# A minibinder against a fungal thioesterase domain

Our target was a thioesterase domain-containing protein from the fungal group Xylariomycetidae, and the sequence used may be just one domain of it.

Target sequence: MASTPDSTPSDLAHFLRIPWCAKYLNEPLVHVWAPPPSRILKPTGEDTLWSTTLNTRETFSAFIAFYNKPEQPTARVDQVRAFLTADHGLQGYPGVIHGGIVATILDEVTGLLPTLNRDRTAFPRISYMTAYLNTTYRQPVRTPATILVSATITKSEGRKLYIKGTIQDEAGTVLAEADVLFVALKHRL

We began with a minibinder of 65 residues.

Starting design: DDDGKHDVRIDTADLTRYKDGTKTLELEYSRRDKKTGKWKIHTVEFNLAPDIDADTVIDAVLSLN

This is the structural model for those sequences.
Amino acid sequence: MASTPDSTPSDLAHFLRIPWCAKYLNEPLVHVWAPPPSRILKPTGEDTLWSTTLNTRETFSAFIAFYNKPEQPTARVDQVRAFLTADHGLQGYPGVIHGGIVATILDEVTGLLPTLNRDRTAFPRISYMTAYLNTTYRQPVRTPATILVSATITKSEGRKLYIKGTIQDEAGTVLAEADVLFVALKHRL
Amino acid sequence: DDDGKHDVRIDTADLTRYKDGTKTLELEYSRRDKKTGKWKIHTVEFNLAPDIDADTVIDAVLSLN
Repeated sequence: MASTPDSTPSDLAHFLRIPWCAKYLNEPLVHVWAPPPSRILKPTGEDTLWSTTLNTRETFSAFIAFYNKPEQPTARVDQVRAFLTADHGLQGYPGVIHGGIVATILDEVTGLLPTLNRDRTAFPRISYMTAYLNTTYRQPVRTPATILVSATITKSEGRKLYIKGTIQDEAGTVLAEADVLFVALKHRL
Repeated sequence: DDDGKHDVRIDTADLTRYKDGTKTLELEYSRRDKKTGKWKIHTVEFNLAPDIDADTVIDAVLSLN
């Protein structure tokens, strides 16, 4: 057999070629972040989970985030969304993503909001840690599949940042959701 | 037989859309010099008219020698 080109398109091109995802990415004022920072291996070993362990064809083969960019450079972004393409290496039961991985998705995407707002200087340049992740499982998250994850700040109060996360399928059905609290650390890391 | 690997890969691709339908595509891509085998990182920003699809531009970059 002649060799097949083993090229993987960029994550951006991957989702632009999926019609129901492209609808979101073609809306005006959107900014796409492809890939998010956790997909980039750091010299310190930070983000090894998302940059390496969960970054394979058999786990999450593609991951982008997007948001509406405010006119003011330092304005807080209150919502970020993400597309992920997930495969069989994430299953608990055959064809169903393990419930712990569902929580890991919700933790990661909700965590993009403090990261983004630090980078935009809307938040101080300090680390945030998850204090709780209250996950509600509504329906199975199937594999293989492409999913939409949304994260919205519901309240910001001192060092506390409250975020609602949801996972939806192509049809718009909410499959899982989480109420998340992030707490800013007292000193820089 | 080392040429079984791709000579260009997209490291990051950031897309911004504006009210008038124009967009910017900021790419960081790596390109392998065929003579030395060394990878070099390039950053480029494309200013795209509304009718130009970002994935078409990415394909053109992936086709560089």

The site on the target had three main parts: an N-terminal tail running from Met1 to Ser10, a helical stretch including Leu12, Ala13, Leu16 and Arg17, and a strand from Val30 to Ala34. The binder's first strand paired with that target strand through backbone hydrogen bonds, while the binder's helix lay against the helical stretch.

All the structures and binding changes here were computed by a predictive model, and none was measured. A script chose the mutations, and each candidate was built on the best design so far and compared with it.

## The paired strands and the neighbouring helix

With Tyr18Trp+Asp55Arg, the binder was predicted to grip the target far worse. The binder's Tyr18 had only grazed the target's Leu29, while Asp55, on the binder's helix, had rested against the target's Ala13 and formed a salt bridge with its Arg17. After the mutations, the model could not place the binder reliably.

An arginine at position 55 would bring a positive charge up against another, so repulsion is a plausible cause. But the bulkier tryptophan arrived at the same time, and we cannot separate their effects. We kept the starting design.

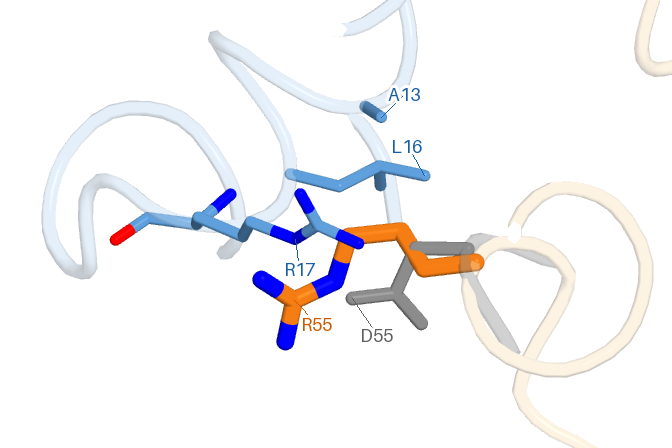
Asp55Arg near the target's Ala13, Leu16 and Arg17, with the variant laid onto the earlier pose, the old side chain in gray, the new one in orange and target residues in blue. Here and below, any dashes link polar atoms that lie close in one sampled model; the text counts only contacts that most of the models share.

What Leu15Gln produced was much weaker predicted binding. Leu15 sat in the binder's first strand, where its backbone hydrogen-bonded to the target's Val32 and its side chain nestled against both Val32 and Leu12. With glutamine there, no trustworthy arrangement of the complex emerged. Glutamine is close to leucine in size, but its amide needs hydrogen-bonding partners, which these hydrocarbon neighbours probably could not supply. Leucine stayed.

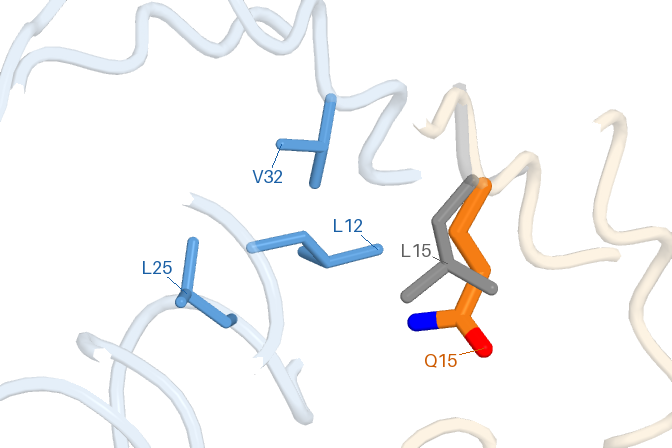
Leu15Gln, laid onto the earlier pose, with the target's Leu12, Leu25 and Val32.

Next came Asp14Glu, a probable improvement in binding according to the model. On the same binder strand, the aspartate had hydrogen-bonded to the backbone of the target's Ala34. Glutamate, one methylene longer, instead hydrogen-bonded to the target's His31 and lay against His31 and Trp33. Nearby, the binder's Thr12 gained contact with the target's Ile40.

The charge was unchanged, so the benefit may have come from the new fit, or from glutamate being more comfortable in a strand than aspartate usually is. This candidate became the best design so far.

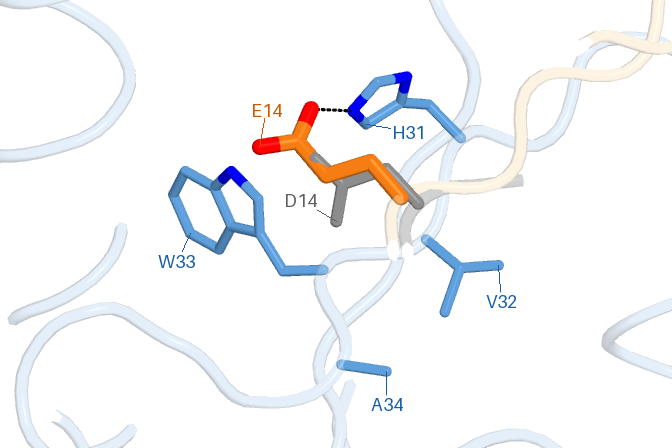
Asp14Glu alongside the target's His31, Val32, Trp33 and Ala34.

Asp55Leu appeared to improve predicted binding by a large margin. The binder's helix gave up the salt bridge from this position to the target's Arg17, and the leucine settled against the target's Ala13, Leu16 and Arg17. Elsewhere, the binder's Ile10 gained a backbone hydrogen bond with the target's Pro9, and the binder's Ile58 lost contact with the target's Ala13.

Why would giving up a salt bridge help? An exposed ion pair competes with water and often contributes little, whereas alanine, leucine and the hydrocarbon stem of an arginine together offer a greasy surface. Covering that surface was probably worth more. We carried Leu55 forward.

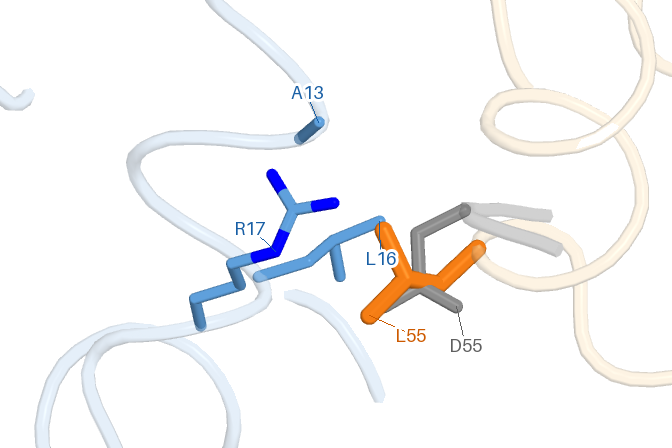
Asp55Leu facing the target's Ala13, Leu16 and Arg17.

## Around the target's N-terminal tail

His6Arg+Arg9Tyr, when compared with the best design so far, produced tighter predicted binding. In a binder loop, His6 had only brushed the target's Pro9, and arginine made fuller contact with it. On the binder's first strand, Arg9 had hydrogen-bonded to the target's Ser7 and to the backbone of Pro5 and Ser7. Tyrosine spread across the target's Ser3, Thr4, Pro5, Ser7 and Pro9, and hydrogen-bonded to the backbone of Thr4 and Pro5.

A flat ring with a hydroxyl seems well suited to a tail rich in proline and small polar residues. Still, the two mutations came together, so neither can claim the credit alone. Both were kept.

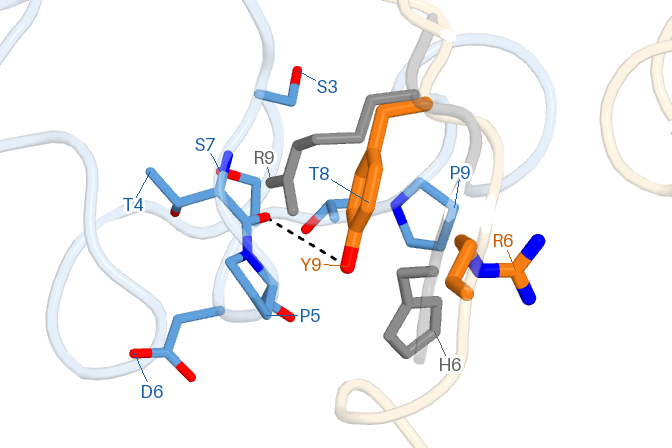
Arg9Tyr and His6Arg with the target's tail from Ser3 to Pro9.

Of the two, the best design so far and the Leu62Phe candidate, the better predicted binder was the former, by far. Position 62, on the binder's helix, touched the target's Pro9 as either leucine or phenylalanine. The losses were around it: the binder's Arg6 and Tyr9 both parted from Pro9, and Ile10 lost its backbone hydrogen bond to that proline. The larger, more rigid ring may have crowded a spot that several binder residues shared. We retained leucine.

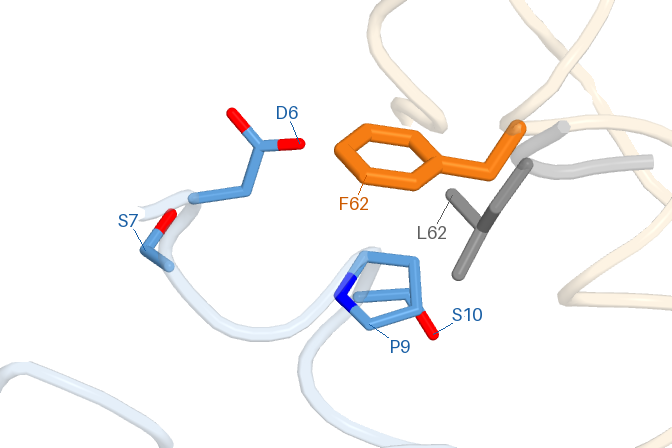
Leu62Phe near the target's Asp6, Ser7, Pro9 and Ser10.

With Ile10Phe, the modelled grip on the target was much worse. Ile10, in the binder's first strand, had made the backbone hydrogen bond with the target's Pro9 and leaned on Ser10. Phenylalanine met the target's Thr8 instead, and the binder shifted. Its Arg6 and Tyr9 lost Pro9, and even its distant Arg17 lost a backbone hydrogen bond with the target's Leu29. The ring probably could not be accommodated without moving the strand, and we left this candidate behind.

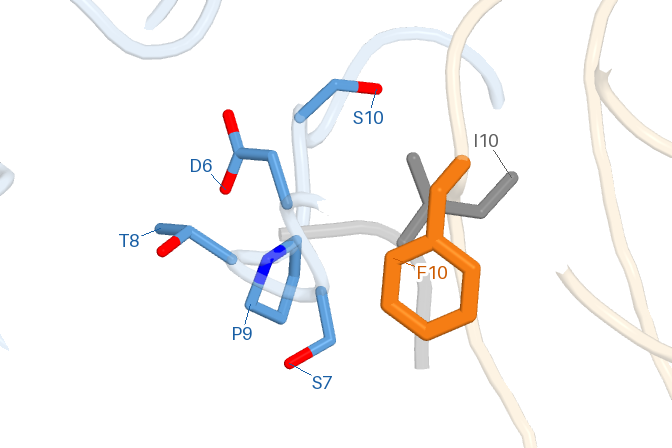
Ile10Phe with the target's tail from Asp6 to Ser10.

What Arg6Pro produced was essentially unaltered predicted binding. Proline in this binder loop still touched the target's Pro9, while the binder's Tyr9 picked up the target's Thr8 and its Leu62 picked up Ser10. Apparently neither arginine's charge nor its length was required here. With no clear gain, Arg6 remained.

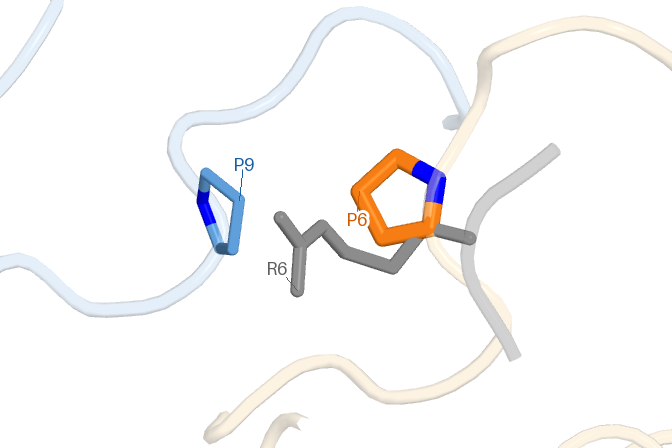
Arg6Pro beside the target's Pro9.

## Along the strand pairing

Then came Thr16Asp, a probable wash for predicted binding. On the binder's first strand, threonine had hydrogen-bonded to the target's His31. Aspartate kept that bond, made closer contact with the histidine and added a salt bridge to the target's Lys69, which also bonded to the backbone of the binder's Arg17.

In exchange, the binder's Glu14 lost its hydrogen bond to His31, and its Arg17 lost the backbone bond with the target's Leu29. The gains and losses may simply have cancelled, and we stayed with threonine.

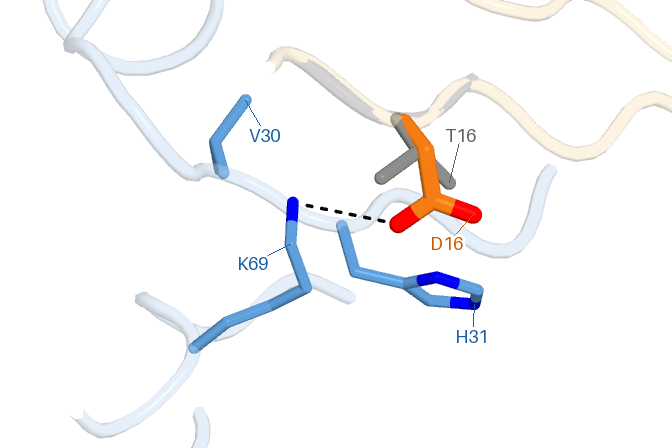
Thr16Asp with the target's Val30, His31 and Lys69.

Glu14Val appeared to have little effect on predicted binding. Glutamate's hydrogen bond to the target's His31 and its contact with Trp33 disappeared, and valine only skimmed His31 and Val32. The binder's Arg17 gained contact with the target's Leu29.

This qualifies our reading of Asp14Glu, because glutamate's particular contacts were evidently dispensable. Valine is an excellent strand former, so a preference for residues that suit a strand better than aspartate would fit both results. Glu14 stayed.

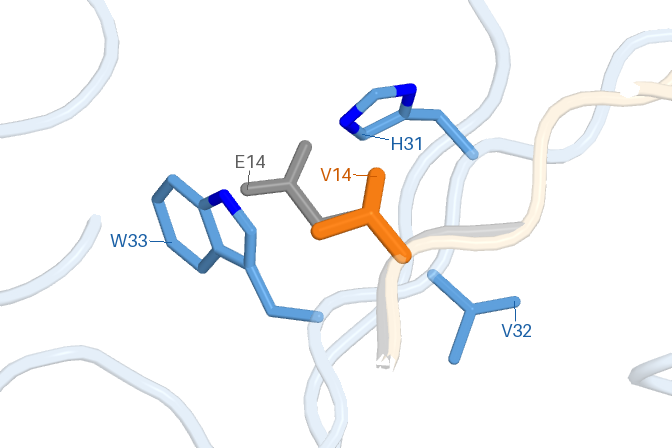
Glu14Val beside the target's His31, Val32 and Trp33.

Leu15Lys, when compared with the best design so far, produced far looser predicted binding. The leucine's backbone bond and side-chain contact with the target's Val32 were gone, the binder took up a different pose, and the lysine found no consistent partner. As with glutamine, the likely problem was a polar group, this time charged, at a position facing hydrophobic surface. We kept leucine again.

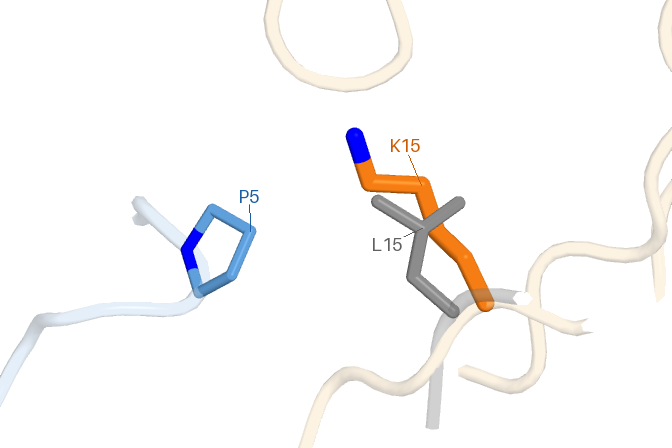
Leu15Lys and the target's Pro5, with the old binder laid onto the new pose.

## Across the binder's strands and helix

Of the two, the best design so far and the Trp39Tyr candidate, neither was predicted to be the clearly better binder. Trp39, on the binder's third strand, had no persistent contact with the target. Tyrosine reached the target's Ser3, while the binder's Tyr9 lost touch with Pro9. This looked like a minor trade at the edge of the interface, and it was not adopted.

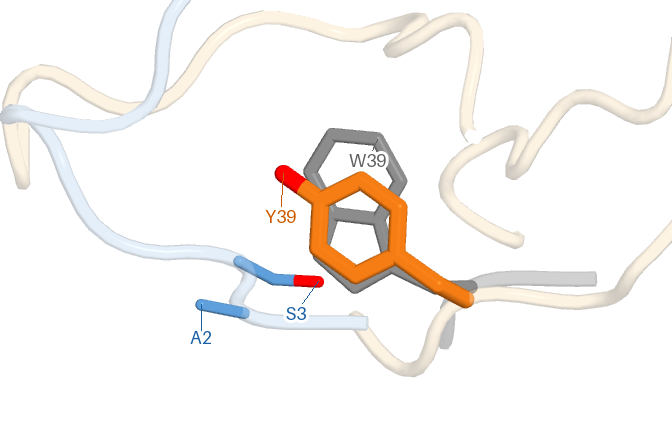
Trp39Tyr near the target's Ala2 and Ser3.

With Leu55Asp, the binder was expected to grip the target far worse. This reversal removed the leucine from the target's Ala13, Leu16 and Arg17. The old salt bridge did not return, since the binder moved to another pose in which the aspartate merely grazed the target's Ser3.

The contacts do not explain why aspartate had been compatible with the original pose earlier but was not here. Even so, the mutation had now been tried in both directions, and both comparisons favored leucine, which stayed.

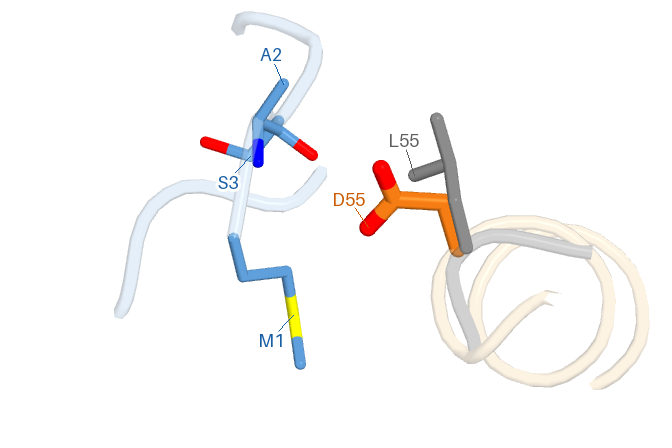
Leu55Asp with the target's Met1, Ala2 and Ser3, and the old binder laid onto the new pose.

What Ile10Val+Leu15Val produced was much weaker predicted binding. Both mutations shortened hydrophobic side chains on the binder's first strand, and the pose changed. Position 10 traded its backbone bond with the target's Pro9 for bonds with Ser10 and contact with Ser7. Position 15 left the target's Val32 and ended up against Met1. Smaller side chains may have underfilled the interface, although we cannot tell which mutation mattered more. Neither was kept.

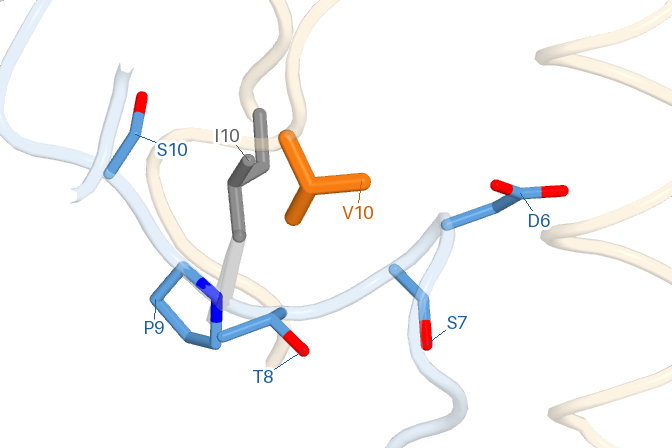
Ile10Val with the target's Asp6, Ser7, Thr8, Pro9 and Ser10.

Next was Ala13Arg+Lys19Asp, a probable impairment of binding, and a large one in the prediction. The binder's Ala13 had tucked against the target's Leu12 and paired its backbone with Ala34. Lys19, in the loop after that strand, had touched the target's Leu29 and formed a salt bridge with Glu71.

The candidate adopted a different pose. Its Arg13 lay among the target's Met1, Ser3, Ser7 and Pro9, hydrogen-bonding to Ser7, and its Asp19 had no lasting contact. Crowding at position 13, repulsion from Glu71, or both could have been responsible. We dropped the pair.

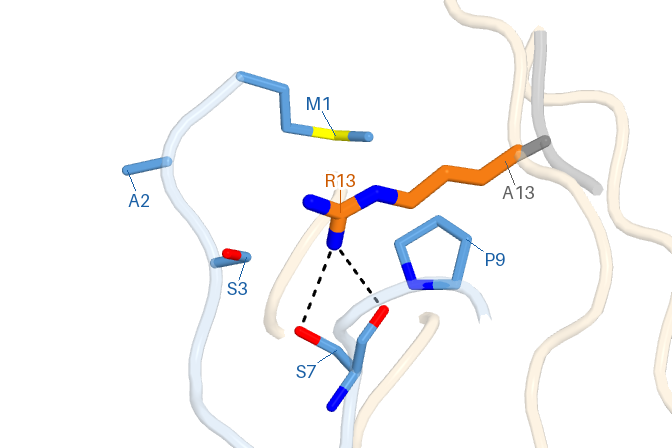
Ala13Arg with the target's Met1, Ala2, Ser3, Ser7 and Pro9, and the old binder laid onto the new pose.

Asp11Ile appeared to leave predicted binding about where it was. On the binder's first strand, aspartate had hydrogen-bonded to the side chain and backbone of the target's Ser3. Isoleucine made only glancing contact with the target's Met1, Ala34, Pro35 and Ile40. Those bonds near the end of the tail were apparently not essential, and Asp11 remained.

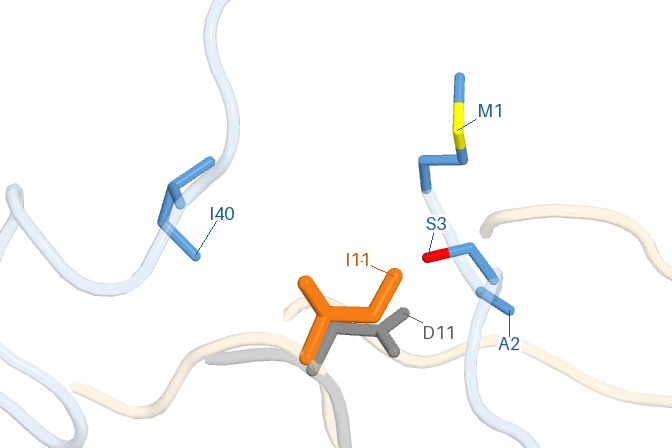
Asp11Ile near the target's Met1, Ala2, Ser3 and Ile40.

## What this target wants from a binder

The best design overall carried His6Arg+Arg9Tyr+Asp14Glu+Asp55Leu. It was predicted to bind far better than the starting design, with a confidently modelled interface.

Final design: DDDGKRDVYIDTAELTRYKDGTKTLELEYSRRDKKTGKWKIHTVEFNLAPDIDALTVIDAVLSLN

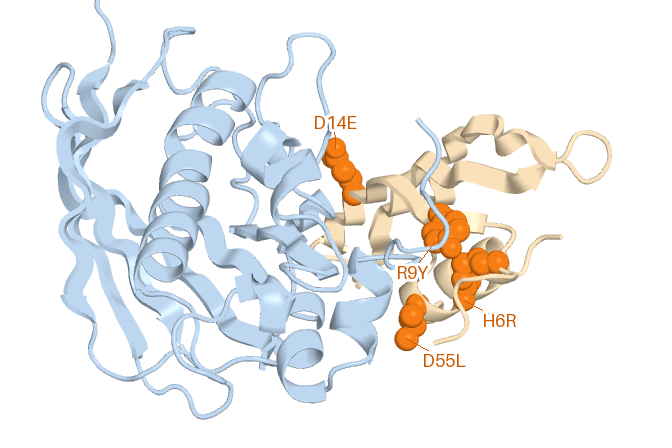
The whole final complex, with the target in pale blue, the binder in pale orange and the side chains that differ from the start as orange spheres.

The predictions favored a binder strand whose residues 13, 15 and 17 paired with the target's backbone from Leu29 to Ala34, supported by well-fitted hydrophobic side chains. Leucine was preferred at binder position 15, against the target's Val32, and at position 55, over the target's Ala13, Leu16 and Arg17. Around the target's Pro9, they favored the aliphatic Ile10 and Leu62, with Tyr9 along the tail, though that tyrosine was only introduced together with Arg6.

Binder positions 6, 11, 14, 16 and 39 each tolerated an alternative, with glutamate or valine looking preferable to aspartate at 14. Ala13 and Lys19 seemed worth preserving, although they were only changed together. Above all, the predictions argued against polar or charged side chains at 15, aspartate at 55, and bulky phenylalanine rings at 10 and 62.